Target, a nucleotidyltransferase from a Thermoleophilaceae bacterium: MAERWTEFRPQEILGNLVSHGVDFVVVGGLAAVFHGSARITQDLDICFSPAPANLEVLGASLIEMHARLYGIEEPVPFTPDARTLASTEILTLATDLGKLDLLRSPDGASSYAELREASILVSVGSFAVRVASSHHLIAMKRAAGRPKDLADIAELEAIEGLRGQF

Starting binder, an 84-residue minibinder: SRMTAKELLKEAVAIFKELSEEQKSIFRKALEEIIKDFPKKVREYFRDNPGVSFEEQKEKVEELKREMFLSILEKAEKLLAESQ

The site centres on the target's C-terminal helical stretch, P147 to Q165, with the terminal F166 and loop residues G36 to R39, G145 and R146. All structures and binding effects here are computed, not observed. Each trial alters the parent sequence, the best design so far.

## Trial 1

Problem: The starting binder has no reliable pose, so the contacts of helix 2's F46 are unknown. If it acquires F46V, which way does binding move?

Solution: Upward, by prediction, and V46 is kept. The binder now docks, with V46 grazing target P147 and L150. The bulky ring may have obstructed docking.

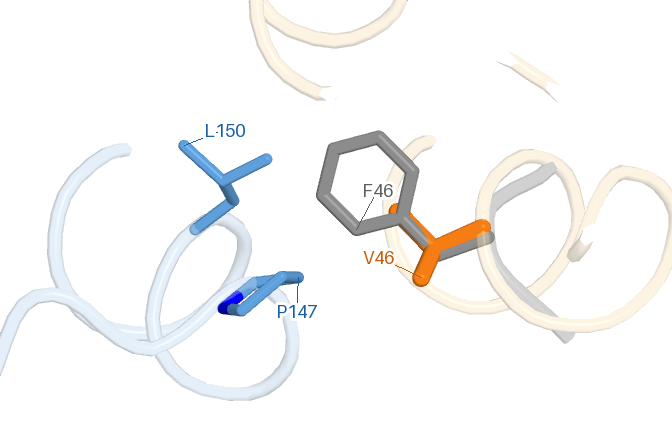
F46V near target P147 and L150, with the old binder overlaid on the new pose (old side chain gray, new orange, target blue). Throughout, dashed lines are the polar contacts of just the one model drawn; some don't hold up in repeat predictions, and the text doesn't count them.

## Trial 2

Problem: In helix 2, F27 touches target F166 and E32 forms a salt bridge with target R163. Does F27W/E32Y leave binding intact?

Solution: No, predicted binding is severely impaired, and docking becomes uncertain. Either larger aromatic could crowd the interface, but their effects cannot be separated.

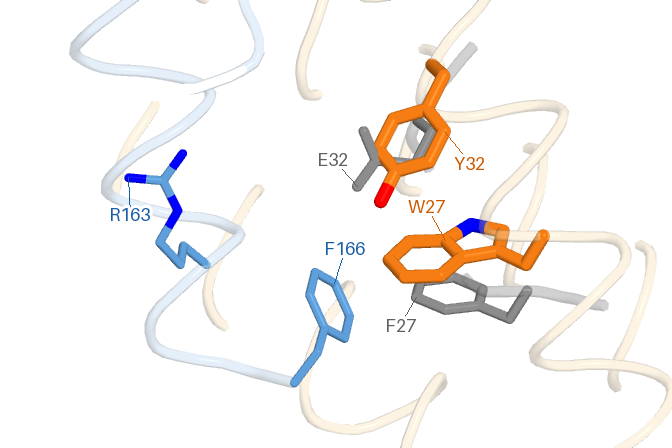
F27W/E32Y with target R163 and F166.

## Trial 3

Problem: Can E32M, which removes that bridge to target R163, be ordered without fear of losing binding?

Solution: Yes, predicted binding improves, and M32 stays. It makes no consistent target contact, leaving the gain unexplained, though the bridge appears dispensable.

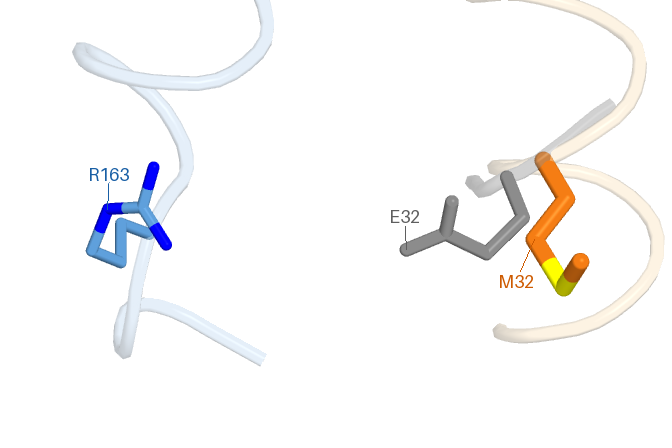
E32M with target R163.

## Trial 4

Problem: F69, in helix 3, rests against target L162. Is F69I a gain, loss or wash?

Solution: A predicted loss. I69 has no stable hold on the target, although binder L9 now meets L162. Isoleucine probably lacks the ring's reach.

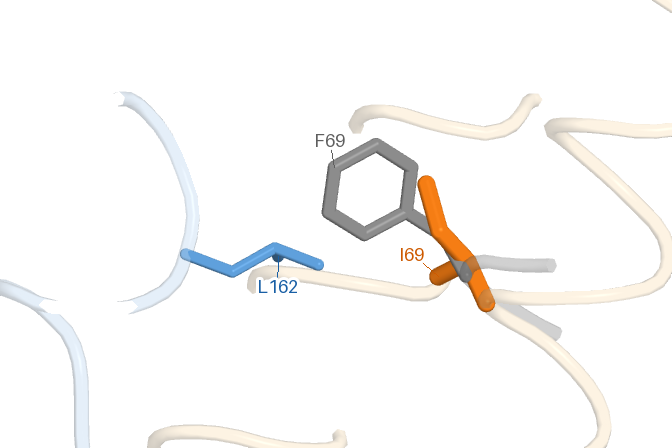
F69I with target L162.

## Trial 5

Problem: A12, in helix 1, touches target F166. How does A12L change binding?

Solution: It sharply erodes predicted binding, and no dependable pose remains. Leucine may fill the space that alanine leaves for the target's ring.

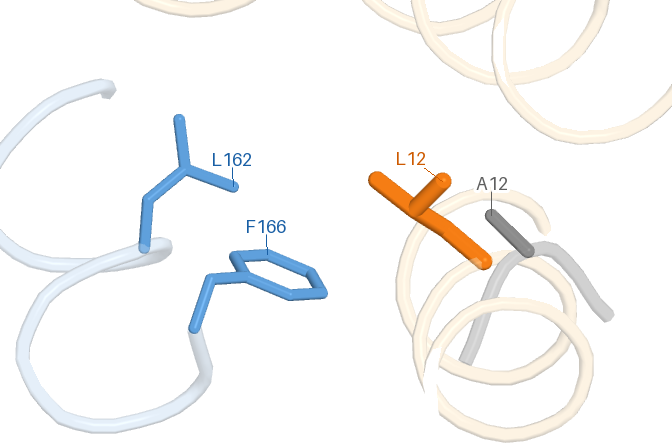
A12L with target L162 and F166.

## Trial 6

Problem: L9, in helix 1, also contacts target F166. True or false: L9F strengthens binding?

Solution: False; predicted binding weakens. F9 reaches target L162, Q165 and F166, but binder A12 loses F166, while F69 and I72 lose L162. The ring seems to displace its neighbours.

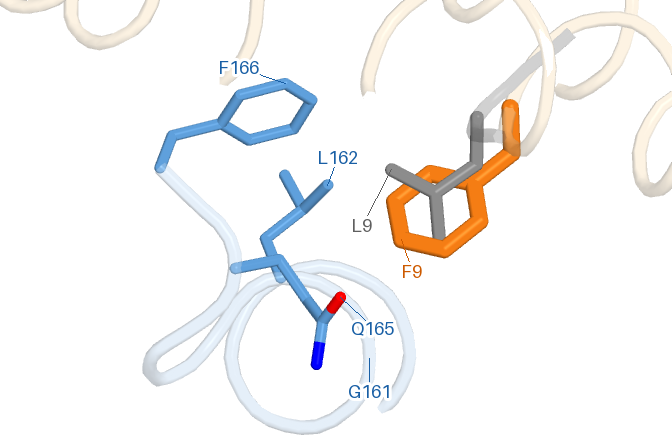
L9F with target G161, L162, Q165 and F166.

## Trial 7

Problem: In helix 3, V61 meets target L150 and M68 meets target A158. With V61L/M68Q, which way would binding move?

Solution: Steeply downward, by prediction, with no trustworthy pose. Extra bulk at 61 or a polar amide on a nonpolar patch at 68 could be responsible.

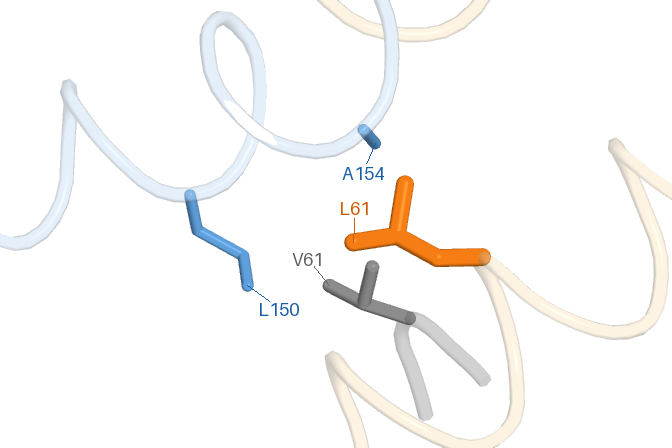
V61L with target L150 and A154.

## Trial 8

Problem: I72, in helix 3, lies against target L162 and F166. Does I72V preserve binding?

Solution: No, predicted binding suffers. V72 retains only F166, while binder P39 and M68 lose target A151 and A158, respectively. Removing one carbon may loosen the wider fit.

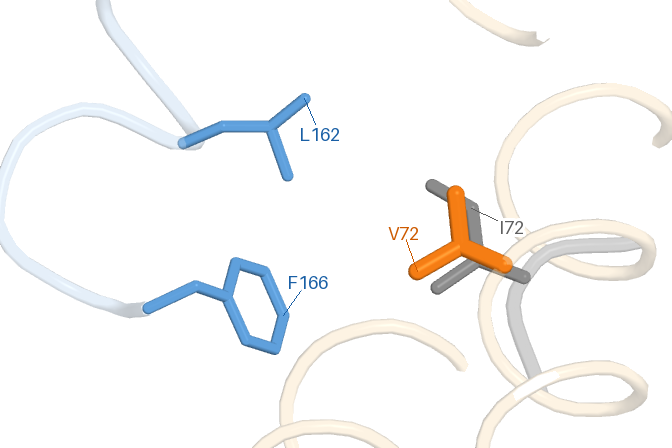
I72V with target L162 and F166.

## Trial 9

Problem: K36, in helix 2, touches the target loop at A38. Is K36M safe to order?

Solution: No, binding is expected to drop. M36 still touches A38, so the contacts offer no explanation. This spot may prefer a polar group.

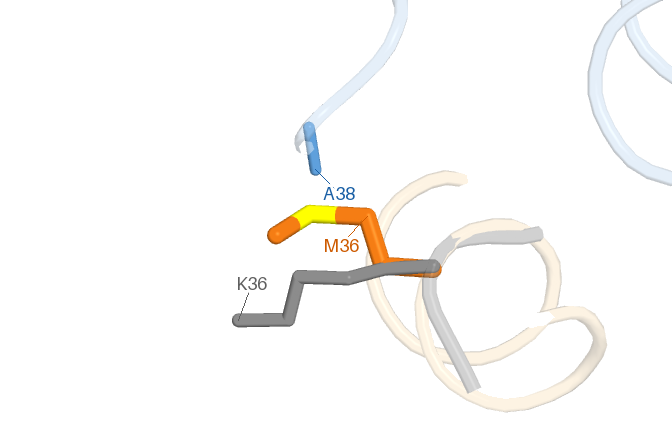
K36M with target A38.

## Trial 10

Problem: P39, in helix 2, contacts target A151 and E155. A quick check on P39A: gain, loss or wash?

Solution: A predicted gain, carried forward. A39 keeps only E155, and binder F54 loses target L150, but binder L31 gains target L162 and I35 gains target A158 and I159. Removing proline restores a backbone hydrogen-bond donor, perhaps letting the helix settle closer.

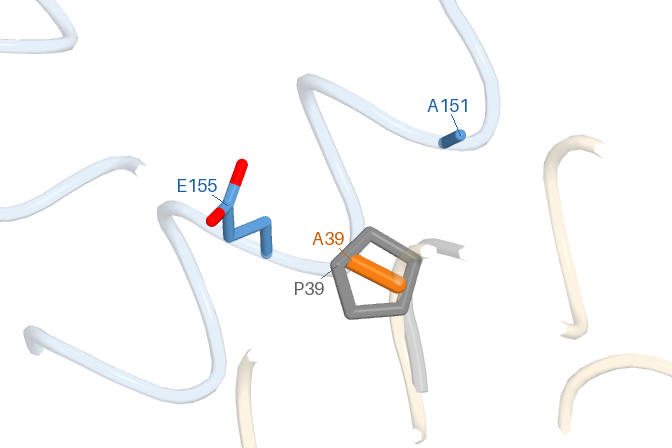
P39A with target A151 and E155.

## Trial 11

Problem: L31, in helix 2, sits against target L162 and F166. What does L31F do to binding?

Solution: It erodes predicted binding badly. F31 keeps both partners and binder V13 gains target Q165, so lost contacts are no explanation. The ring may be too large here.

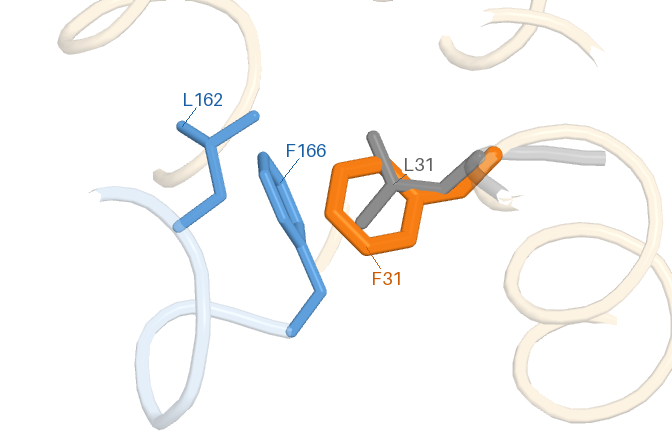
L31F with target L162 and F166.

## Trial 12

Problem: Q57, in helix 3, touches target L150. True or false: Q57V strengthens binding?

Solution: True, predicted binding improves, and V57 is retained. It still meets L150, probably suiting leucine better than an amide does. Binder V46 shifts from target L150 to K148, F54 regains L150, and V61 gains target A154, while V42 and R43 lose target L150 and A151, respectively.

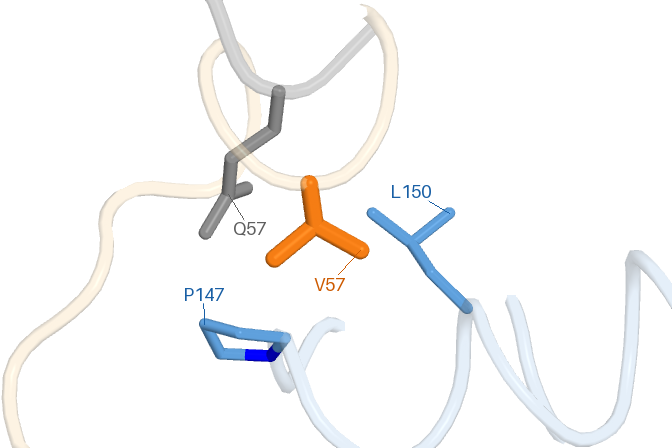
Q57V with target P147 and L150.

## Trial 13

Problem: Binder L9 now contacts target L162 and F166. If the parent sequence acquires L9I, where does binding go?

Solution: Probably nowhere; the prediction is about flat, and L9 stays. I9 keeps only L162, which binder I72 also picks up, possibly compensating.

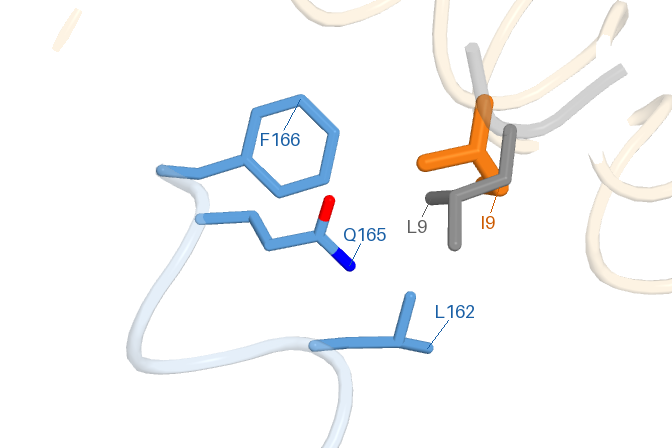
L9I with target L162, Q165 and F166.

## Trial 14

Problem: Binder A39 touches target E155, and V52, in a binder loop, brushes target P147. Does A39V/V52T leave binding intact?

Solution: No, it impairs predicted binding. Both contacts persist, but binder I35 loses target I159 and V61 loses target A154. A branched residue at 39 may push the helices apart, though V52T could contribute.

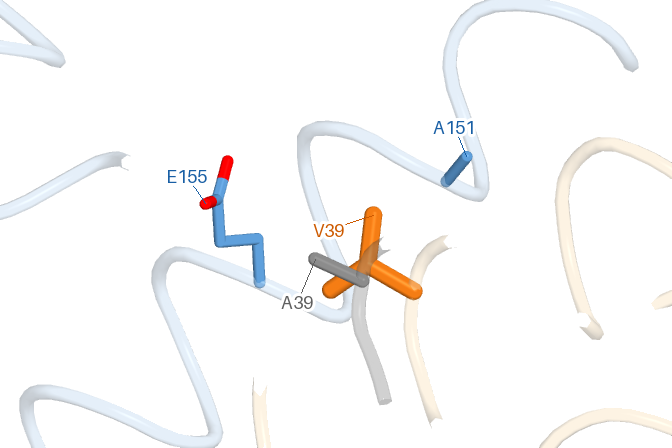
A39V with target A151 and E155.

## Trial 15

Problem: Binder L31 contacts target L162 and F166, while F54, in helix 3, contacts target L150. Can L31A/F54W be ordered without risking binding?

Solution: Yes, predicted binding improves, and both changes stay. A31 keeps L162, and W54 spans target G145, R146 and L150. Binder V13, M32 and V57 gain target Q165, L162 and P147, respectively, while L9, M68 and F69 release L162. Broader coverage by tryptophan or relieved crowding at 31 may help, but neither is tested alone.

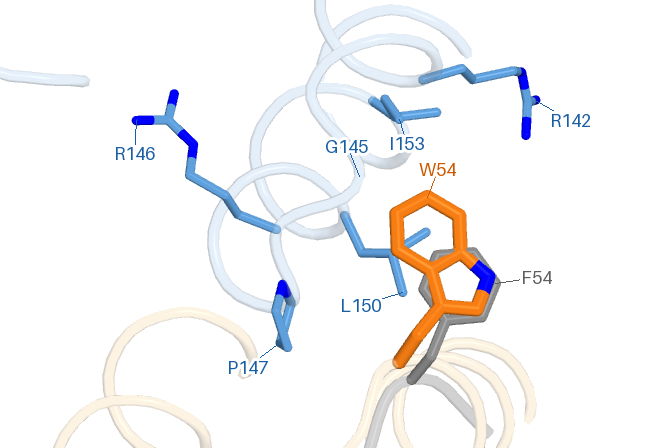
F54W with target R142, G145, R146, P147, L150 and I153.

## Trial 16

Problem: Binder K36 still touches target A38. Is K36H a gain, loss or wash?

Solution: A predicted gain, and H36 is kept. It retains A38 and hydrogen-bonds to the backbone of target G36. That bond, which methionine's side chain cannot donate, plausibly explains the benefit.

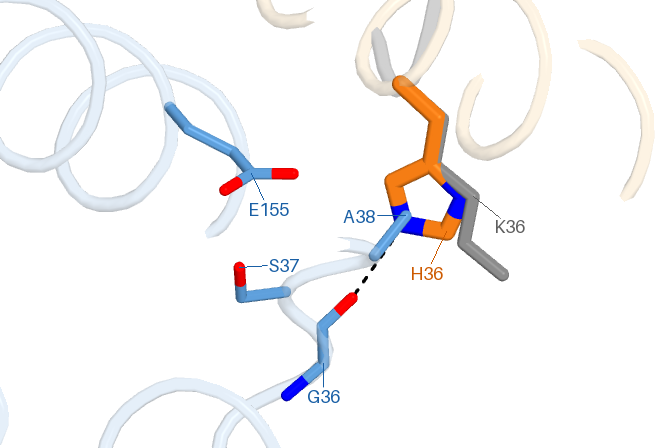
K36H with target G36, S37, A38 and E155.

## The resulting design

The best design carries L31A/E32M/K36H/P39A/F46V/F54W/Q57V, docks confidently and is predicted to bind far better than the start.

Its sequence: SRMTAKELLKEAVAIFKELSEEQKSIFRKAAMEIIHDFAKKVREYVRDNPGVSWEEVKEKVEELKREMFLSILEKAEKLLAESQ

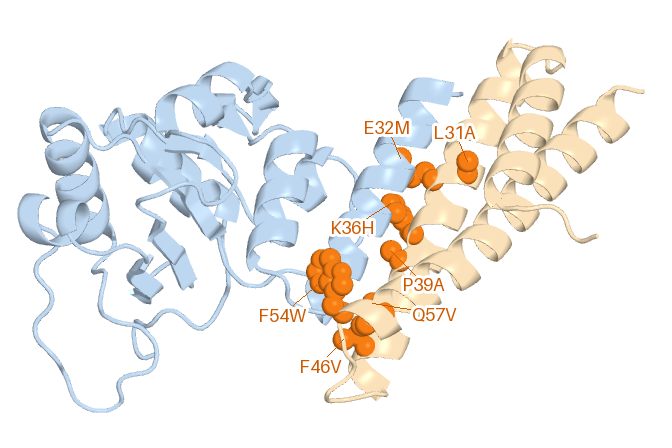
The final complex, with the target pale blue, the binder pale orange and changed side chains as orange spheres.

## What this target wants

The predictions favor a closely fitted, mostly nonpolar surface. Binder L9, A12, V13, F16 and F27 surround target F166, while A31, M32, I35 and M68 cover the patch formed by target A158, I159 and L162. Further along, binder F38, V42 and V61 meet target A151 and A154, and small A39 faces target E155. Binder V46, W54 and V57 cover target G145 to L150, with the broad aromatic at 54.

Polar contacts complete the modelled interface. Binder H36 and R28 hydrogen-bond to the backbones of target G36 and F166, respectively, and binder R43 forms salt bridges with target D152 and E155.

The predictions argue against added bulk at binder positions 9, 12 and 31, smaller side chains at 69 and 72, methionine at 36, proline at 39 and phenylalanine at 46. F27W/E32Y, V61L/M68Q and A39V/V52T are disfavored as pairs, with individual blame unresolved.